A phenylalanine on one of the target's helices lay at the middle of our site, with both of the binder's interface helices gathered around it. The target was the uridine diphosphate glucose pyrophosphatase NUDT14 from Polyneoptera, and the binder was a 63-residue minibinder.

Here is the target: MHIILCTVRKNLPSRGKMDRVQEITLSSLCDSDFVKPFRMNYTQNGIEKIWDLIKIHNSVSIFIYNTTRNVLVFVKQFRPAVYLASIPEHDRGMKIDTSKYPPESGITLELCAGIVDKDLPLEEIARTEVLEECGYDVPVSKFERIIAYRSGIGVSGDKQTIFYTEVTDNMKVGEGGGNLEEGEFIEVVEMTIPEAKKYVDKGTVQSPGAFIFALFWFFQNKCTS

And here is the starting design: LPEPKGNEKISPEDAALYFEFADMLENGELTPQSRRALRAALDYYGRKYGIKSPEHLRRALRQ

The predicted pose of the binder on its target:
Amino acid sequence: MHIILCTVRKNLPSRGKMDRVQEITLSSLCDSDFVKPFRMNYTQNGIEKIWDLIKIHNSVSIFIYNTTRNVLVFVKQFRPAVYLASIPEHDRGMKIDTSKYPPESGITLELCAGIVDKDLPLEEIARTEVLEECGYDVPVSKFERIIAYRSGIGVSGDKQTIFYTEVTDNMKVGEGGGNLEEGEFIEVVEMTIPEAKKYVDKGTVQSPGAFIFALFWFFQNKCTS
Amino acid sequence: LPEPKGNEKISPEDAALYFEFADMLENGELTPQSRRALRAALDYYGRKYGIKSPEHLRRALRQ
């Protein structure tokens, strides 16, 4: 039998682990540069209405296909929002018991992605994220826009833009892993096309809708088998 | 794409995806490639879980 010689990235961890998350506490949010709540008051067809909203950044995501080895390149990271969503309200006190709720429950498989927080063309932002997170230096001309759409339409209305790009092994100029100076701890994950199809078929996955959509887009438009 | 088994019990995650993809398709400003991908995704989940429409799923979930 295949021995569990499970060596995840042999002799490779040069950064902190994404699931090494400790001392989790919750506090009231009073002032935030990233999440800005508002209340809209308006009249619609003579009816006065109130709608509470949250302003967040737009984002870009990049679906990466490595044509040298025919693998899809994704990332994993710890997402506090996913972690918290898995915890019942009665256990969301001031301190979270990580022995009962291990941080691994907040690990997601995603596209390489970043927020739009600079006034730059989206392709430039996408290039930077692919370099920082996955280690590939890809010319901006190689980014094909798959879709731009509004996410969170009941609350945030933020725009998400998904790109497609193809890379080769000779475009890899670094290890990726995210921007350590900004506190990013990202794991690069490669999947073959059959593995990705099996992943979608599981029916319960920790991946955003954009990830699943991009896989279907790839299967329909770039993969003949 | 894997051949779906049909009439499987839908997970909350896949139900949320179905509604999201239906919303994306209805929002209307899609390339032919992206429209084709959304239809393929909805067809796949529809066959896998026996869903005919977002309204059908909503009634099945009692929401």

Every structure and binding effect that follows was predicted by computation, and none was measured. Each variant carried one binder mutation and was compared with the baseline, meaning the best design so far. Only a mutation that improved on the baseline was carried forward.

## Variant 1: K48E

We begin with K to E at position 48, in the binder's second helix. The lysine made a salt bridge with target D201 and hydrogen-bonded to its backbone. Introducing glutamate sharply lowered the predicted affinity. No reliable pose emerged, plausibly because one negative charge now faced another.

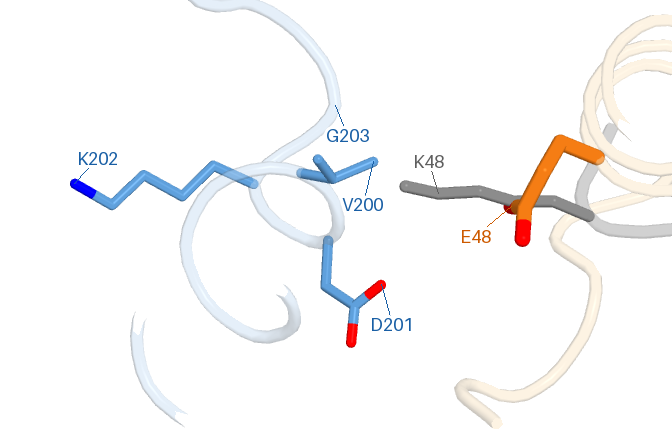
K to E at position 48, with the old side chain in gray, the new one in orange, and target V200, D201, K202 and G203 in blue. Throughout, dashed lines are the polar contacts of just the one model drawn; some don't hold up in repeat predictions, and the text doesn't count them.

## Variant 2: Q33E

Next came Q to E at position 33, in the same helix, where glutamine lay against target N221 and hydrogen-bonded to it through its own backbone. Against the baseline, predicted binding was about equivalent. Glutamate kept both interactions, as its similar shape would suggest. The salt bridge from binder K48 to target D201 disappeared, hinting that the previous variant suffered more from repulsion than from losing that bridge.

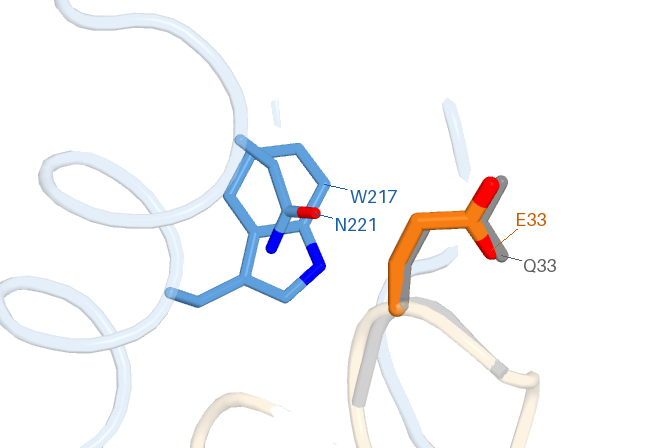
Q to E at position 33, beside target W217 and N221.

## Variant 3: S11A

S to A at position 11 changed a loop serine that hydrogen-bonded to the backbone of target G203. Computed binding afterward was essentially unchanged. Alanine only grazed target G203 and T204, so the serine's bond was probably dispensable.

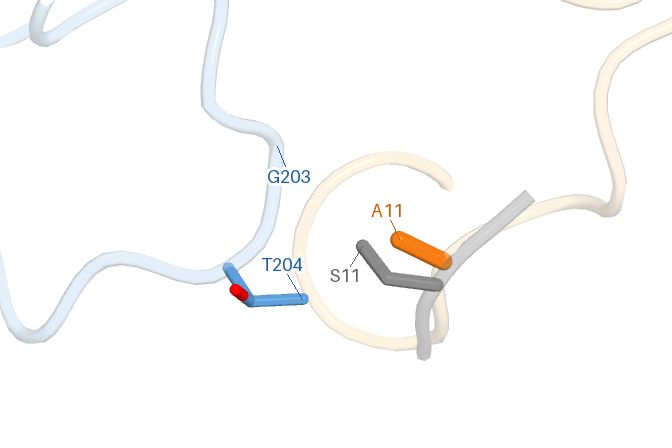
S to A at position 11, with target G203 and T204.

## Variant 4: L17D

In the first helix, L to D at position 17 replaced a leucine resting on target I212. This variant was predicted to underperform the baseline badly, and it could not be placed with confidence. Burying a carboxylate against a hydrophobic side chain means stripping away its water, a likely source of the penalty.

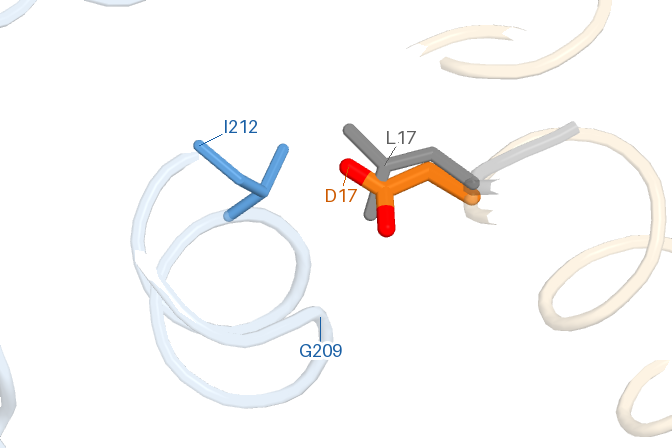
L to D at position 17, with the variant laid onto the baseline's pose near target G209 and I212.

## Variant 5: Y45I

Y to I at position 45 changed a second-helix tyrosine that leaned on target F216. With isoleucine, the modelled complex was far weaker. There was no dependable pose to inspect, but a shorter, branched side chain may have been unable to cover the surface that the ring reached.

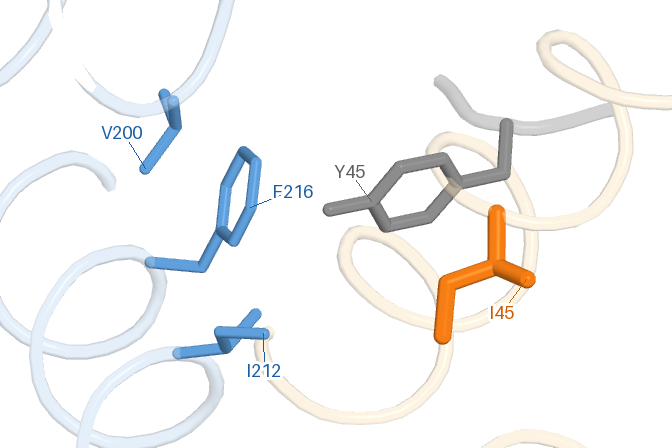
Y to I at position 45, with target V200, I212 and F216.

## Variant 6: Y49R

One turn along, Y to R at position 49 replaced a tyrosine that just brushed target G203. Introducing arginine greatly lowered the expected affinity and left the pose uncertain. So faint an original contact did not explain so large a loss.

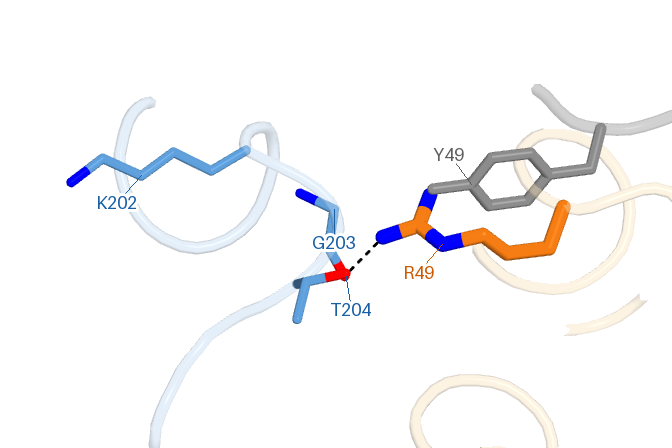
Y to R at position 49, near target K202, G203 and T204.

## Variant 7: E20A

E to A at position 20 shortened a first-helix glutamate in marginal contact with target Y149 and G209. Compared with the baseline, predicted binding was weaker. Alanine made no lasting contact, and binder M24 lost its packing against target Y149. The glutamate's reach or polarity may have helped seat this helix.

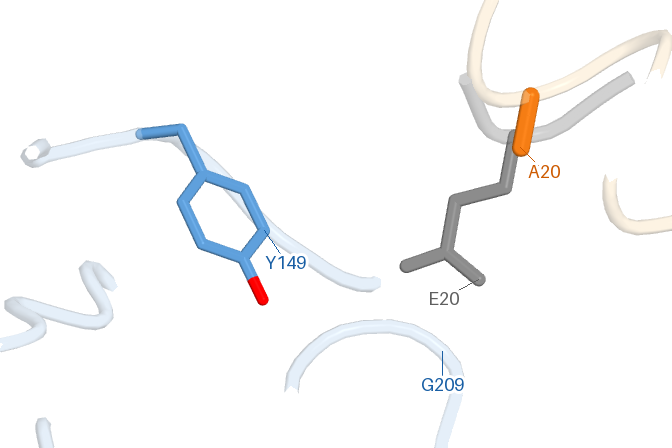
E to A at position 20, with target Y149 and G209.

## Variant 8: E13L

Earlier in that helix, E to L at position 13 replaced a glutamate that skimmed target G203, T204 and V205. Computed binding after this mutation was reduced. Leucine did settle against target T204 and V205, so the contacts offered no clear explanation. Perhaps this spot suited a polar side chain.

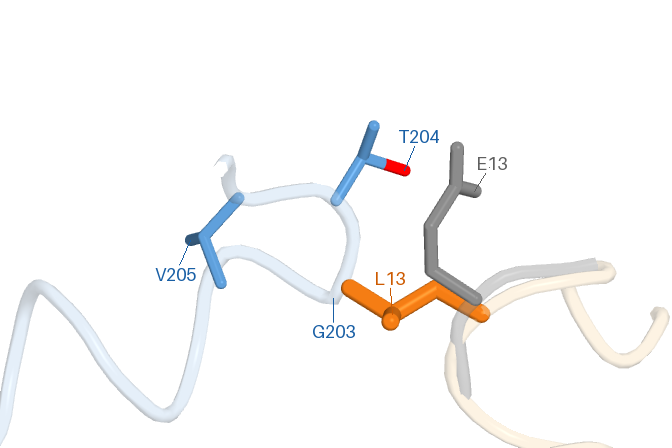
E to L at position 13, beside target G203, T204 and V205.

## Variant 9: L38W

L to W at position 38 brought us to that central phenylalanine, target F213, which the leucine contacted from the second helix. In the predictions, the variant fell far short of the baseline. No convincing pose was found, and I suspect tryptophan was too bulky for the space.

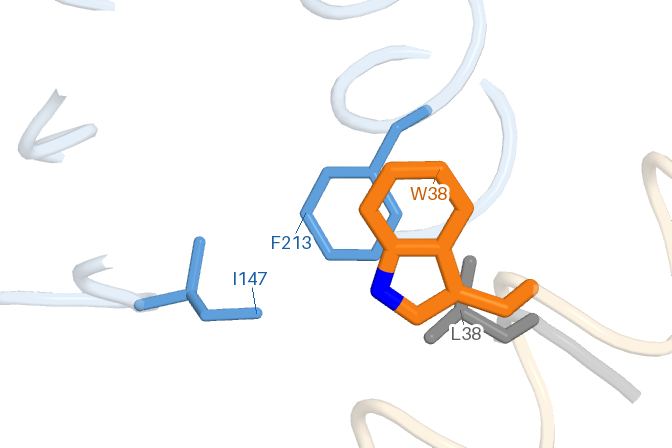
L to W at position 38, with target I147 and F213.

## Variant 10: A37S

Next door, A to S at position 37 added a hydroxyl where alanine sat against target W217. With serine, the modelled complex was weaker. Serine kept that packing and hydrogen-bonded to target Q220 and N221. However, binder Q33 and R36 lost their bonds to target N221, and binder A40 came away from target Q220. The new interactions apparently did not repay those they displaced.

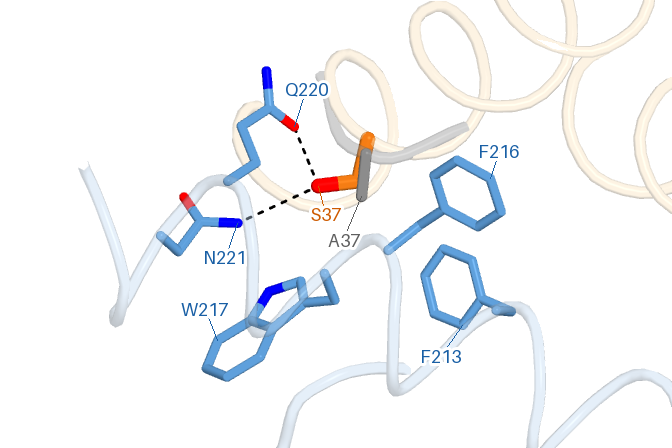
A to S at position 37, among target F213, F216, W217, Q220 and N221.

## Variant 11: F21L

F to L at position 21 changed a first-helix phenylalanine that pressed on target I212 and F213. Introducing leucine raised the predicted affinity substantially, and this variant became the baseline.

Leucine kept only the contact with target F213. Nearby, binder S11 and D14 shifted from target G203 to form hydrogen bonds with target T204. One reading is that the ring had crowded the interface, and a smaller hydrophobic residue let the helix sit more comfortably.

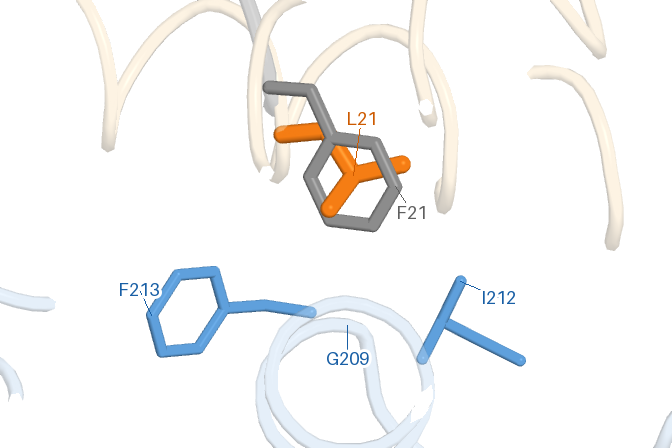
F to L at position 21, with target G209, I212 and F213.

## Variant 12: A60K

A to K at position 60 fell in the third helix, where alanine had no regular contact with the target. Against the new baseline, predicted binding was roughly equivalent. Lysine made no persistent contact either, presumably because it lay outside the interface.

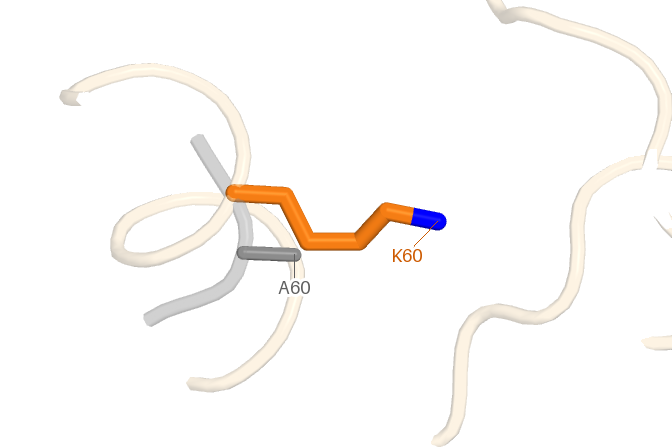
A to K at position 60, with no target residue close enough to draw.

## Variant 13: G28K

G to K at position 28 replaced a loop glycine that lightly touched target A148 and Y149. Expected binding afterward was reduced. Lysine found no stable partner. Binder N27 gained contacts with target A148 and Y149, but binder E29 lost its backbone pairing and packing with target A148, along with its salt bridge to target K159. Glycine's flexibility probably allowed the loop shape that held binder E29 in place.

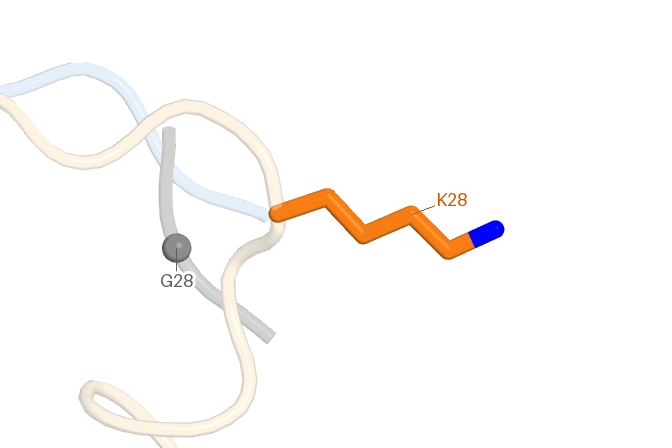
G to K at position 28, with the old binder laid onto the new pose and no target residue close enough to draw.

## Variant 14: D14M

D to M at position 14 changed a first-helix aspartate that hydrogen-bonded to the backbone of target T204. The variant was predicted to outperform the baseline, so the mutation was kept alongside binder L21.

Methionine lay along target G203 and T204, while binder Y45 gained a hydrogen bond to the backbone of target V200. A flexible, uncharged side chain may have covered this target loop without the cost of partly burying a charge.

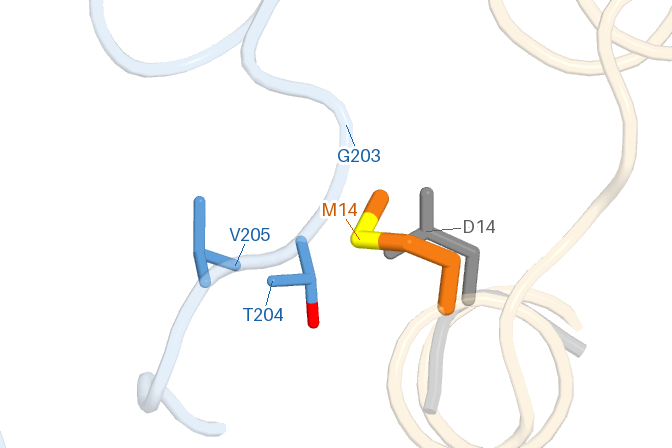
D to M at position 14, beside target G203, T204 and V205.

## Variant 15: E20W

E to W at position 20 replaced a glutamate that by now rested on target G209 and hydrogen-bonded to its backbone. With tryptophan, the computed complex was weaker. The ring reached target Y149, G209, A210 and F213, but the backbone bond was gone, and binder L21 and M24 each lost some packing. Broader contact apparently could not replace a well-placed polar group.

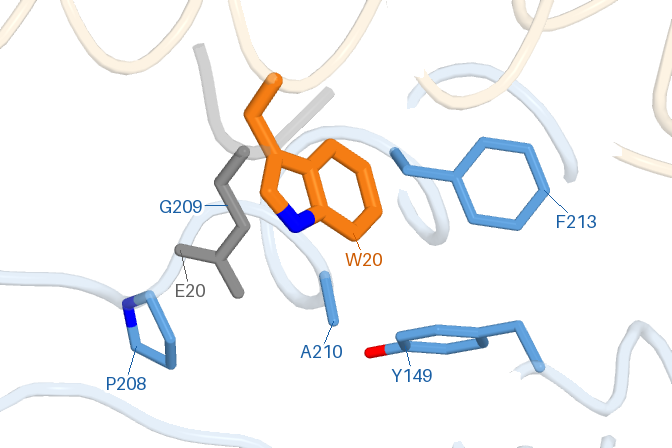
E to W at position 20, among target Y149, P208, G209, A210 and F213.

## Variant 16: E20I

E to I at position 20 replaced the same glutamate, with its bond to target G209. Introducing isoleucine lowered the predicted affinity severely. It scarcely reached target G209, and binder L21 lost its contact there. Like alanine and tryptophan, its side chain could not accept a hydrogen bond, although the contacts did not explain why this loss was so large.

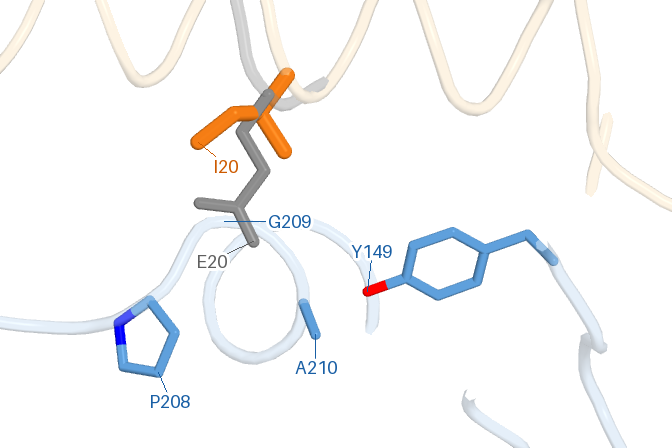
E to I at position 20, with target Y149, P208, G209 and A210.

## Variant 17: L17I

L to I at position 17 moved the branch point of the side chain resting on target I212. Against the baseline, predicted binding was stronger, and the mutation was kept.

Isoleucine contacted both target I212 and G209. Binder E13 gained a hydrogen bond to target T204, and binder E20 gained one to the backbone of target A210, although binder S34 and A37 lost hydrogen bonds. Taken with the aspartate variant, this suggested a hydrophobic position where shape fine-tuned the fit.

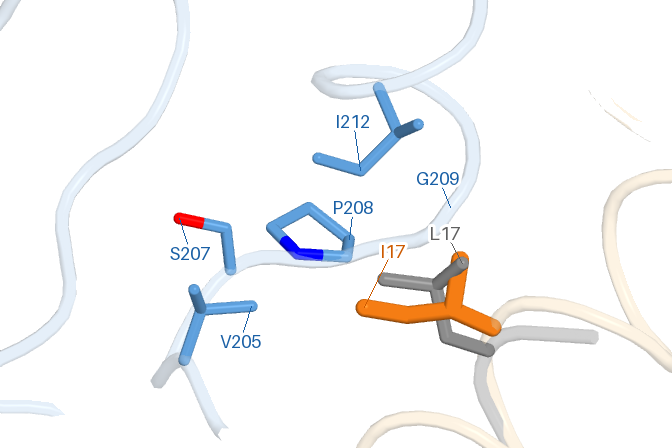
L to I at position 17, near target V205, S207, P208, G209 and I212.

## The design and its lessons

The best design overall combined F to L at position 21, D to M at position 14 and L to I at position 17. It had a confidently modelled interface and was predicted to bind far better than the starting design.

Here is its sequence: LPEPKGNEKISPEMAAIYFELADMLENGELTPQSRRALRAALDYYGRKYGIKSPEHLRRALRQ

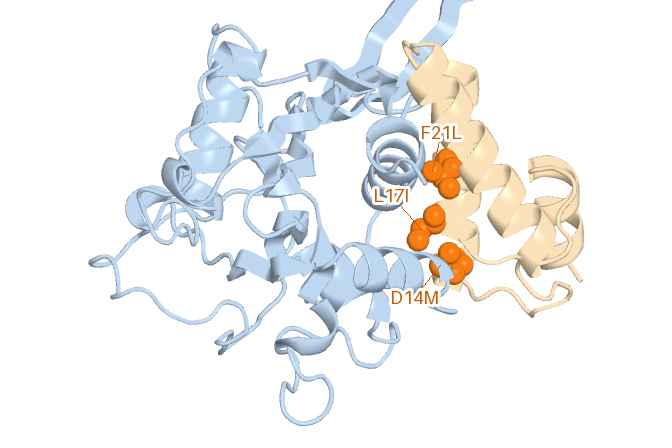
The whole final complex, with the target in pale blue, the binder in pale orange, and the side chains changed from the start as orange spheres.

So what did this target want? The predictions favored closely fitted hydrophobic side chains over target I212, F213 and F216. The binder supplied I17, L21, M24 and L38, small alanines at 37 and 41, and the aromatic Y44 and Y45, while its uncharged M14 covered target T204.

Around that core, they favored polar groups in particular places: binder E20 at the backbone of target G209 and A210, binder E13 at target T204, and binder K48 opposite target D201. They also favored keeping binder G28, probably to position its neighbor E29, and binder Y49, for reasons that remained unclear.

What they discouraged in the binder was negative charge at 17 or 48, large rings at 21 or 38, a hydroxyl at 37, loss of the ring at 45, and trading the glutamates at 13 or 20 for hydrophobic side chains, even ones that touched more of the target.